# Side-chain replacements in a minibinder against human Hikeshi

The target is the human protein Hikeshi (HIKESHI).

Target sequence: MFGCLVAGRLVQTAAQQVAEDKFVFDLPDYESINHVVVFMLGTIPFPEGMGGSVYFSYPDSNGMPVWQLLGFVTNGKPSAIFKISGLKSGEGSQHPFGAMNIVRTPSVAQIGISVELLDSMAQQTPVGNAAVSSVDSFTQFTQKMLDNFYNFASSFAVSQAQMTPSPSEMFIPANVVLKWYENFQRRLAQNPLFW

Starting binder sequence: SVEELAEEIRLALEYVQRIYERAKKLLEQGDVEKALRRLQLAYKWAKIALLRAQELGLTELIEEAQELIQQIEELMEKIRESQ

Modelled complex:
């Protein structure tokens, strides 16, 4: 279902289920982490009409967990990169992980994934440091290119172990993402505005 | 590998089973609406897991998914009959 990747660390693929619709990855030594990749492994997608709201949790100055909405993963966008280095002193977000049995160790942060209806997710606003707002077509192109590049990189780290037996289904089959990346590069070289 | 795909399906079925047990507990507490929402989520994921296990020919996981689906359907039917 879910994966979590930090540069220089082993990928995590076994989220702890803390509620029926809520899943958590621990991030030890979180103060050394600048970016985190959250992604769908590709075999088990979200049910139709649902997706994942992605949260980051760290201790505040009183040692209490602070949760911040980073953004979203969906079947249409099954992987995302979040910048967390600027969030470690940020203001908390409204979140669904309240009194869950999440035991906090002082140097450990958490990534939370809440499985929700897409309509409910559309009403949520991520923290500004974690997401890029699209305000024009150049920004929109840059966001699409970054999303596609990071989707390729993260899927390659996970799906390279899976690509050899057979292609997975359409949501994120590793070879489809690789072929798309190669085609995107070729098309962009021919026409930088083809998007 | 097939083993990695099978492990992902197995983990999903473990999640579905926990959702099912939570729904049973909610029903015992009289919270029919919350129980039904959990069962609908469990059902959707169990059907996906079954489809993936069938595509890979993973007989044990097919049987596990089918059993969970039957349990979920039976409990949803009991809720429908009690309304």
């Amino acid at each position: 279902m879910f994966g979590c990747l930090v540069a220089g660390r082993l990928v995590q693929t076994a989220a702890q289920q803390v509620a029926e619709d809520k899943f958590v990855f621990d991030l030890p030594d979180y103060e050394s982490i600048n970016h985190v990749v959250v992604f769908m492994l590709g075999t088990i997608p979200f049910p139709e009409g649902m997706g994942g709201s992605v949260y980051f949790s760290y201790p505040d100055s009183n040692g209490m967990p602070v949760w911040q909405l980073l953004g979203f993963v969906t079947n249409g966008k099954p992987s995302a990169i979040f910048k967390i280095s600027g969030l470690k002193s940020g203001e908390g977000s409204q979140h669904p992980f309240g009194a869950m049995n999440i035991v906090r160790t002082p140097s450990v942060a958490q990534i939370g994934i809440s499985v929700e209806l897409l309509d409910s997710m559309a009403q949520q606003t991520p923290v500004g440091n974690a997401a890029v707002s699209s305000v024009d077509s150049f920004t929109q192109f840059t966001q699409k290119m970054l999303d596609n590049f990071y989707n390729f990189a993260s899927s390659f780290a996970v799906s390279q172990a899976q690509m050899t037996p057979s292609p997975s289904e359409m949501f994120i089959p590793a070879n489809v993402v690789l072929k798309w990346y190669e085609n995107f590069q070729r098309r962009l070289a021919q026409n930088p505005l083809f998007w | 590998s097939v083993e990695e795909l099978a492990e992902e399906i197995r983990l999903a079925l473990e999640y579905v089973q926990r959702i099912y047990e939570r729904a049973k507990k909610l029903l015992e507490q009289g919270d029919v609406e919350k129980a039904l929402r959990r069962l609908q989520l469990a059902y959707k994921w169990a059907k996906i897991a079954l489809l993936r296990a069938q595509e890979l020919g993973l007989t044990e996981l097919i049987e596990e998914a089918q059993e969970l689906i039957q349990q979920i359907e039976e409990l949803m039917e009991k809720i429908r009959e009690s309304q």

All structures and binding changes described here are computational predictions, not laboratory measurements.

## 1. Variant R52F

R52F replaces an arginine in binder helix 2 that lies against target Thr43, hydrogen-bonds to its backbone and forms a salt bridge with target Glu169. Predicted binding with R52F worsens sharply, and the starting design remains the incumbent, the best design so far.

The variant cannot be placed reliably on the target, so its contacts are uncertain. Phenylalanine has neither a charge nor a side-chain hydrogen-bond donor, and losing those polar links probably loosens helix 2.

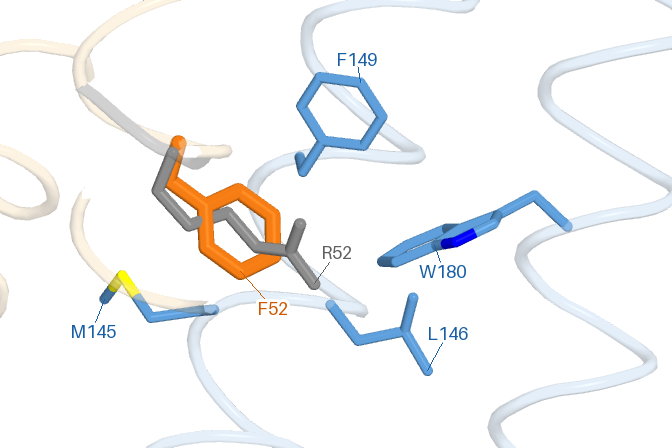
R52F near target Met145, Leu146, Phe149 and Trp180, with the old binder superposed on the new pose, the old side chain in gray, the new one in orange and target residues in blue. Each close-up shows one of several predicted models, with close polar atoms joined by dashes; the description keeps to bonds found in a majority of the models.

## 2. Variant E8L

E8L alters binder helix 1, where Glu8 hydrogen-bonds to the target backbone at Met1, Thr43 and Ile44 and to the Thr43 side chain. It also nestles against these residues and target Leu41. After E8L, the predicted affinity is much lower, and the incumbent stands.

No dependable binding mode emerges. Leucine is similar in size, but its side chain cannot accept hydrogen bonds, which suggests that these target loops need a polar partner.

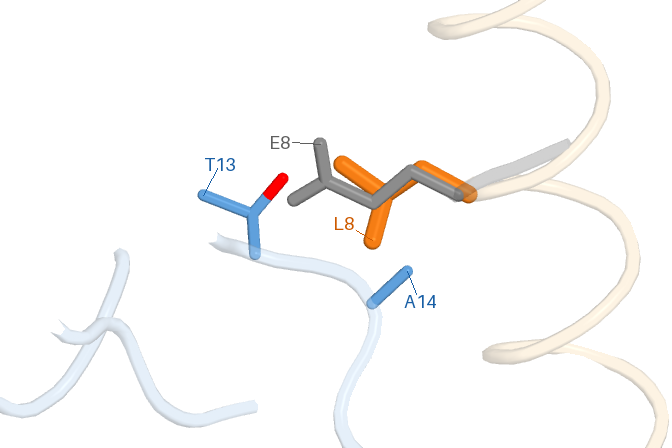
E8L near target Thr13 and Ala14, with the old binder superposed on the new pose.

## 3. Variant L51E

L51E replaces a leucine in binder helix 2 that has no persistent contact with the target. Following L51E, the binder is expected to bind more tightly, and this variant becomes the incumbent.

Binder Glu51 makes no lasting contact either, so the interface does not explain the gain. An indirect effect on the helix or on overall charge is possible.

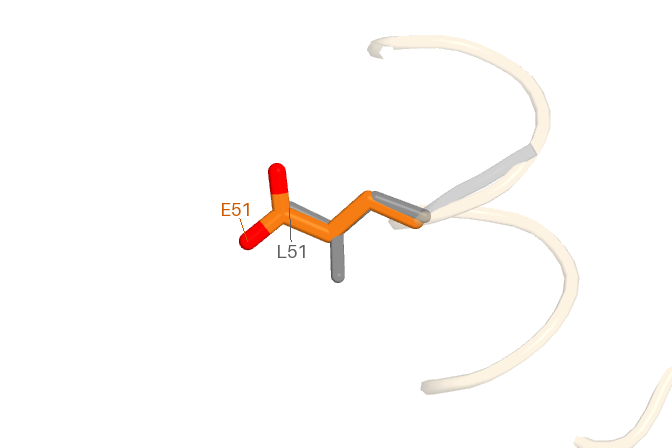
L51E, with no target residue close enough to be drawn.

## 4. Variant I19M

I19M changes an isoleucine in binder helix 1 that rests against target Glu20. Modelled binding with I19M worsens, and Ile19 is retained.

The methionine still meets target Glu20, and binder Leu41 and Ile48 gain contacts with target Asp21 and Pro47, respectively. However, binder Ala12 parts from target Met1, and binder Trp45 loses its hydrogen bond to the backbone of target Pro45. The longer, unbranched side chain may shift how the helices sit.

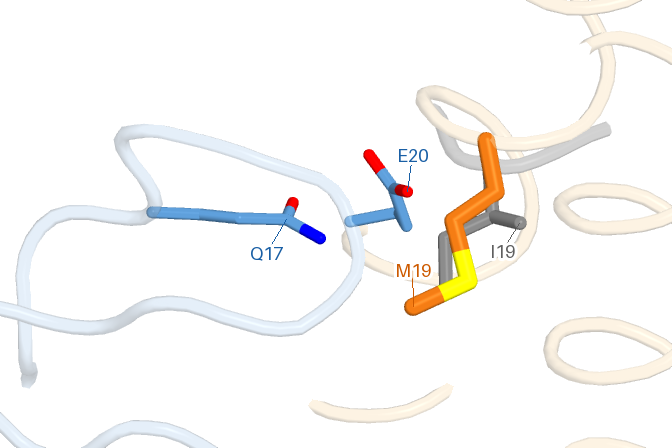
I19M beside target Gln17 and Glu20.

## 5. Variant E14Y

E14Y replaces a glutamate in binder helix 1 that does not consistently reach the target. After E14Y, the computed affinity is higher, and the new incumbent carries E14Y/L51E.

The tyrosine also stays largely clear of the target, although binder Leu41 gains a contact with target Asp21. The benefit therefore appears to be indirect.

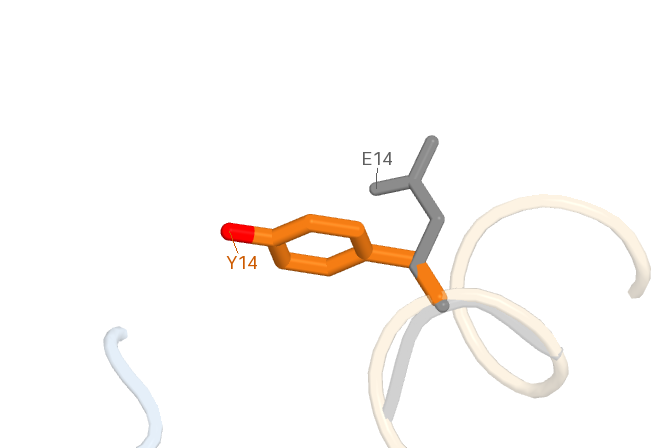
E14Y, with no target residue near enough to show.

## 6. Variant Y14E/K44R

Y14E/K44R restores glutamate at binder position 14, outside the interface, and replaces the helix 2 lysine that lies against target Pro47. Following Y14E/K44R, the binder is predicted to bind far less tightly, and neither replacement is kept.

Binder Arg44 still touches target Pro47 and binder Glu14 has no stable partner, while binder Leu41 loses contact with target Glu20. These modest changes hardly explain so large a drop, and the share of each replacement is unresolved.

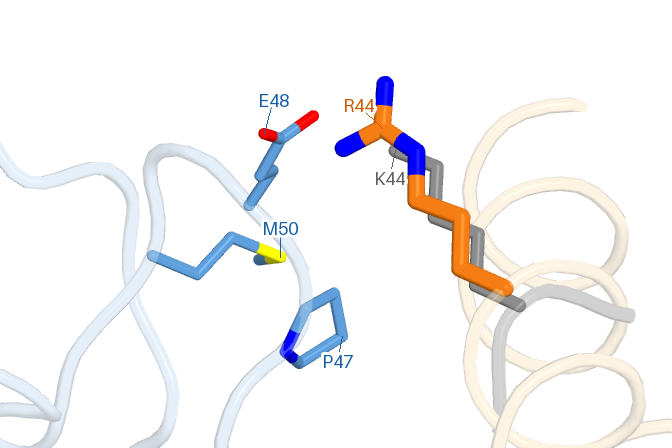
K44R beside target Pro47, Glu48 and Met50.

## 7. Variant Y14Q

Y14Q puts a neutral amide in place of binder Tyr14, which has no regular target partner. Predicted binding with Y14Q worsens, so the incumbent keeps its tyrosine.

The glutamine finds no partner either. Binder Arg18 loses its hydrogen bond to the backbone of target Gln17, and binder Leu41 separates from target Glu20 and Asp21. In this sequence background, tyrosine may position other residues better than glutamine or glutamate does.

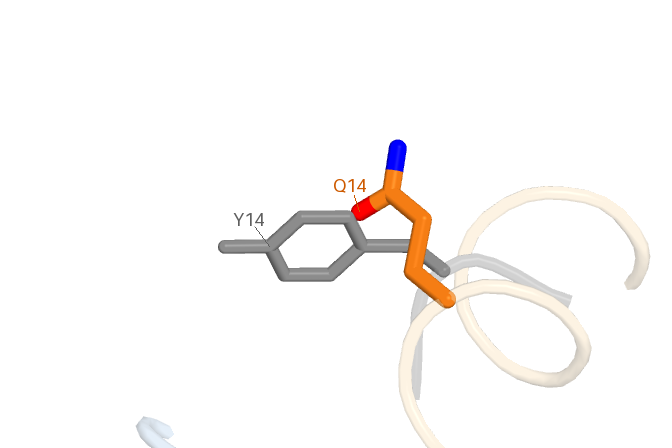
Y14Q, with no target residue within drawing range.

## 8. Variant L11Q/A12M/R18S

L11Q/A12M/R18S alters the contact face of binder helix 1. Its Leu11 touches target Ala14, its Ala12 fits against target Met1 and Ile44, and its Arg18 lies along target Gln17, hydrogen-bonding to both backbone and side chain. After these replacements, the modelled affinity is far lower, and the incumbent is unchanged.

The variant's position on the target is uncertain. Methionine may crowd the space that alanine fits, glutamine is less hydrophobic than leucine, and serine lacks arginine's reach, but these effects cannot be separated.

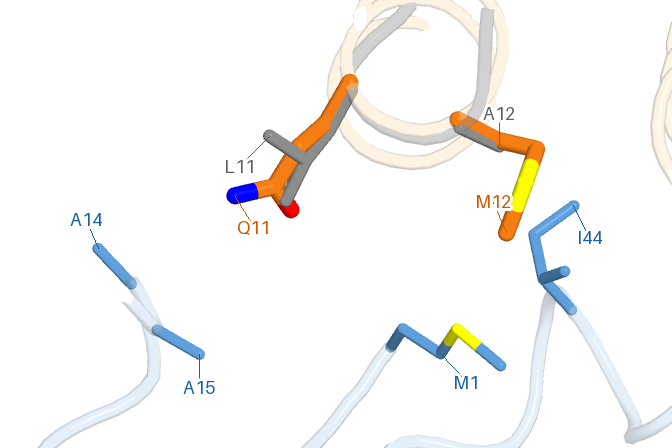
A12M and L11Q near target Met1, Ala14, Ala15 and Ile44, with the old binder superposed on the new pose.

## 9. Variant E8N/L11Y/Y15T

E8N/L11Y/Y15T also falls in helix 1. Binder Glu8 hydrogen-bonds to target Met1, Thr43 and Ile44, and binder Leu11 meets target Ala14. Binder Tyr15 sits against target Met1, Gln17 and Phe23 and hydrogen-bonds to the backbone of target Ala15. Following these replacements, the binder is expected to bind much less tightly, and none is carried forward.

The modelled complex is too uncertain for contacts to be assigned. Shortening and neutralizing binder Glu8 and removing the ring of binder Tyr15 are both plausible causes, although no replacement is isolated here.

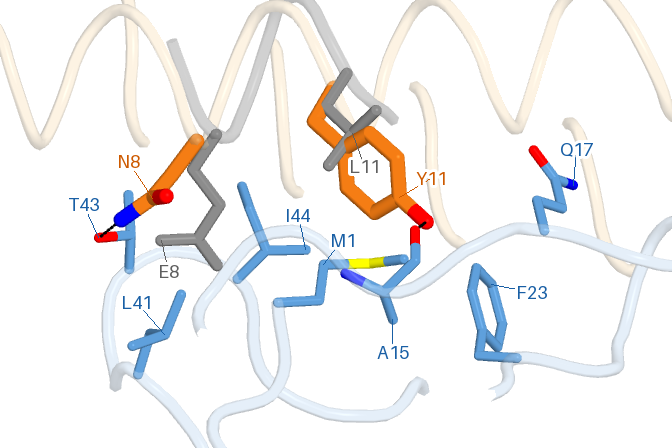
E8N and L11Y with target Met1, Ala15, Gln17, Phe23, Leu41, Thr43 and Ile44.

## 10. Variant Y14E/E51Y

Y14E/E51Y exchanges a tyrosine in binder helix 1 and a glutamate in helix 2, neither in sustained contact with the target. Computed binding with Y14E/E51Y worsens greatly, and the incumbent stays.

Binder Glu14 only grazes target Gln17, and binder Tyr51 has no stable partner. Binder Arg22 gains a salt bridge with target Glu20, but binder Glu8 loses its packing against target Met1 and Ile44, and binder Arg18 its bond to the backbone of target Gln17. Peripheral residues apparently influence the fit, by a route the contacts do not reveal.

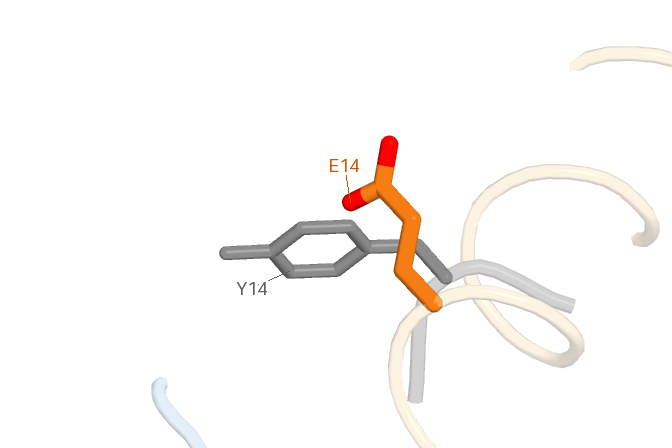
Y14E, with no target residue close enough to be shown.

## 11. Variant L11R/A12G/Y14E/R38A

L11R/A12G/Y14E/R38A spans both helices. In helix 1, binder Leu11 touches target Ala14, binder Ala12 touches target Met1 and Ile44, and binder Tyr14 has no regular partner. In helix 2, binder Arg38 lies against target Glu20 in a salt bridge. After these replacements, the predicted affinity is higher, and all four join L51E in the new incumbent.

Binder Arg11 keeps the contact with target Ala14, probably through its aliphatic stem. Binder Gly12 and Ala38 merely brush their predecessors' partners, and binder Glu14 stays out of the interface. Binder Glu8 and Arg18 lose the same contacts as in variant 10, so those losses alone do not decide an outcome. The contacts leave the gain unexplained, and no single replacement can be credited.

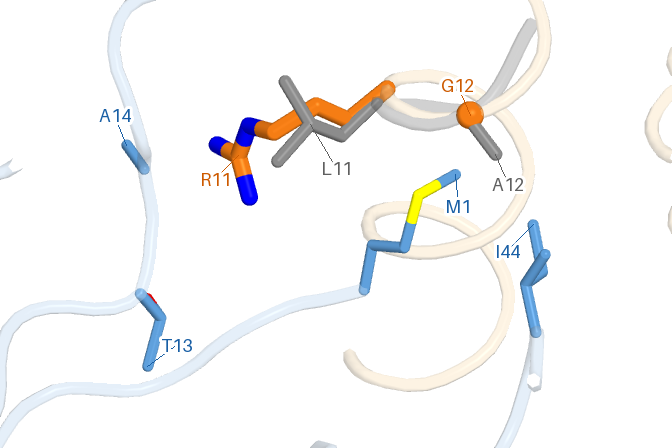
L11R and A12G beside target Met1, Thr13, Ala14 and Ile44.

## 12. Variant R22H

R22H replaces an arginine in binder helix 1 that only skims target Glu20. Following R22H, the binder is predicted to bind about as tightly as the incumbent, which is retained.

The histidine makes similarly marginal contact, and binder Arg18 no longer rests on target Gln17. Position 22 seems to contribute little in this background.

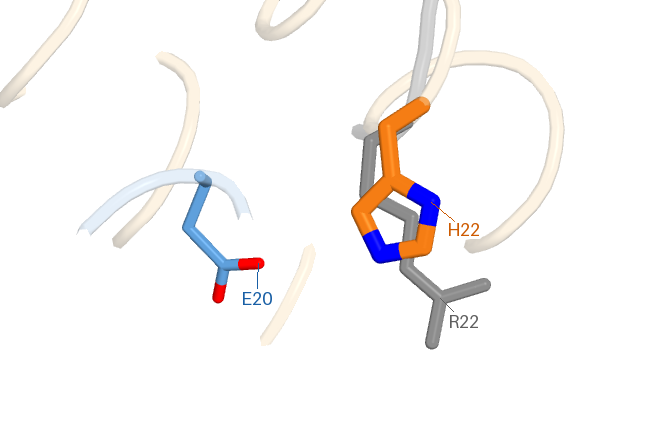
R22H beside target Glu20.

## 13. Variant G12A/L26R

G12A/L26R changes two residues of binder helix 1: Gly12, which lightly touches target Met1 and Ile44, and Leu26, which has no lasting target contact. Predicted binding with G12A/L26R improves, and the variant becomes the incumbent.

Binder Ala12 and Glu8 both pack against target Met1 and Ile44 again. Binder Arg26 forms a salt bridge with target Glu20, against which binder Arg22 now also settles. The alanine methyl probably fills a small gap and steadies the helix, while the arginine complements an acidic loop. Either or both may account for the gain.

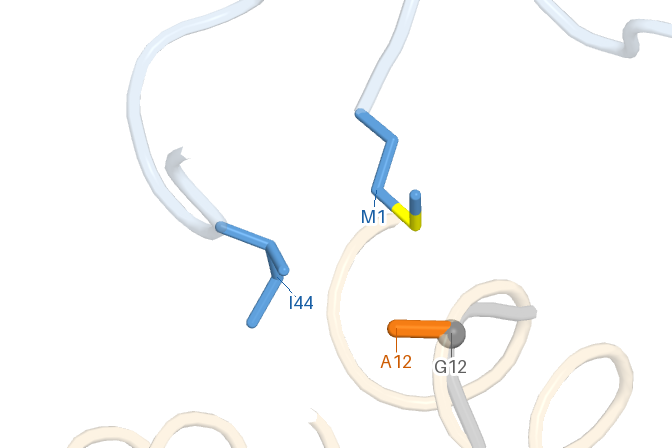
G12A beside target Met1 and Ile44.

## 14. Variant R22H/R26L

R22H/R26L replaces two arginines in binder helix 1: Arg22, which lies against target Ala19 and Glu20, and Arg26, which pairs with that glutamate's charge. After R22H/R26L, the modelled affinity is slightly lower, and both arginines are kept.

Binder His22 scarcely reaches target Glu20 and binder Leu26 has no stable partner, while binder Arg52 gains contact with target Ile44. The small penalty suggests that the arginines help without being essential.

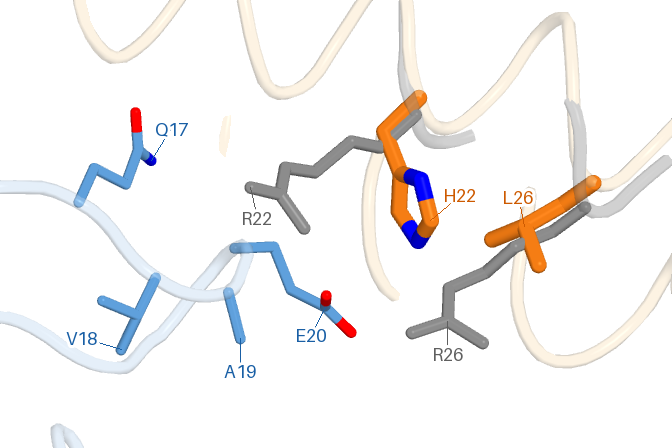
R22H and R26L near target Gln17, Val18, Ala19 and Glu20.

## 15. Variant Y15W/R26L

Y15W/R26L changes helix 1 at binder Tyr15, which contacts target Met1, Gln17 and Phe23 and hydrogen-bonds to the backbone of target Ala15. It also replaces binder Arg26, the salt-bridge partner of target Glu20. Following Y15W/R26L, the binder is expected to bind far less tightly, and the incumbent stands.

The tryptophan keeps the packing partners but not the hydrogen bond, and the leucine only grazes target Glu20. Binder Glu8 loses its bonds to the backbone of target Met1 and Ile44, along with its packing against Met1. Binder Leu5 newly touches target Thr43, and target Glu20 gains a salt bridge with binder Arg22 and contact with binder Leu41. Because variant 14 includes R26L at little cost, the likelier cause is the bulkier ring disturbing nearby hydrogen bonds, although Y15W is not tested alone.

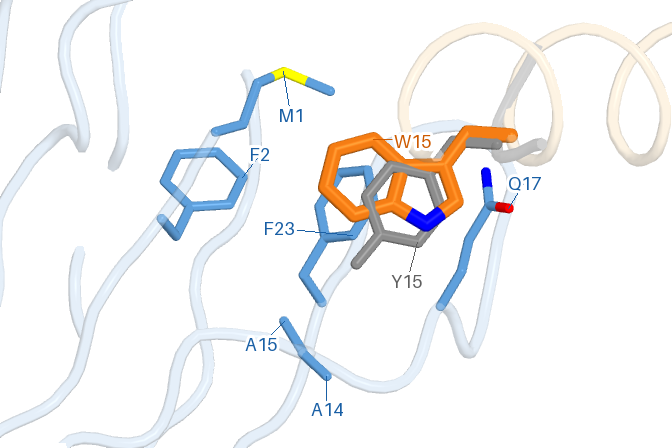
Y15W among target Met1, Phe2, Ala14, Ala15, Gln17 and Phe23.

## Final design and target preferences

The best design is variant 13, which differs from the start by L11R/L26R/R38A/L51E. It has a confidently modelled interface and is predicted to bind far better than the starting binder.

Final binder sequence: SVEELAEEIRRALEYVQRIYERAKKRLEQGDVEKALRALQLAYKWAKIALERAQELGLTELIEEAQELIQQIEELMEKIRESQ

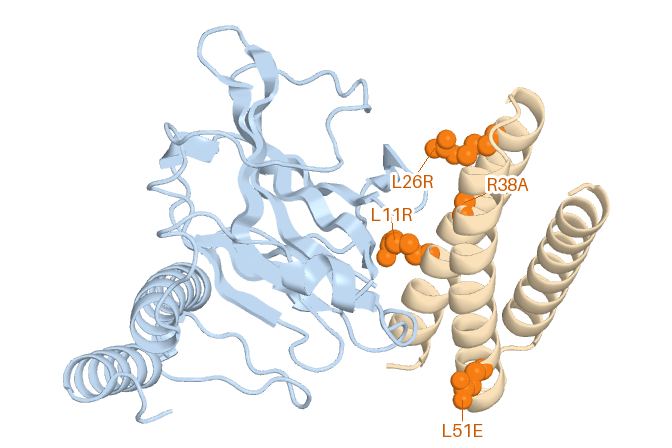
The final complex, with the target in pale blue, the binder in pale orange and side chains that differ from the start as orange spheres.

On binder helix 1, the predictions favor glutamate at position 8 to hydrogen-bond with target Met1, Thr43 and Ile44. They favor tyrosine at 15, its ring against target Met1 and Phe23 and its hydroxyl available to the backbone of target Ala15. Between them, position 12 suits a small residue such as alanine. Position 11 accommodates leucine or arginine against target Ala14, and in the final design the arginine also bonds to the backbone of target Thr13. Near target Glu20, isoleucine is preferred to methionine at binder position 19. Arginines at 22 and 26 together appear modestly helpful, whereas the one at 38 can be given up.

On helix 2, arginine is favored over phenylalanine at position 52, even though in the final design it only rests against target Thr43. Glutamate is favored at 51 without a direct contact. Binder Leu41, Trp45 and Ile48 cover a largely nonpolar target surface that includes Phe23, Ile44, Pro45, Pro47, Met50 and Val115, but they are never varied, so their importance is inferred from contacts alone.

The predictions argue most clearly against the hydrophobic replacements E8L and R52F. Less directly, the combined variants caution against a bulky side chain at binder position 12 and against either shrinking or enlarging binder Tyr15.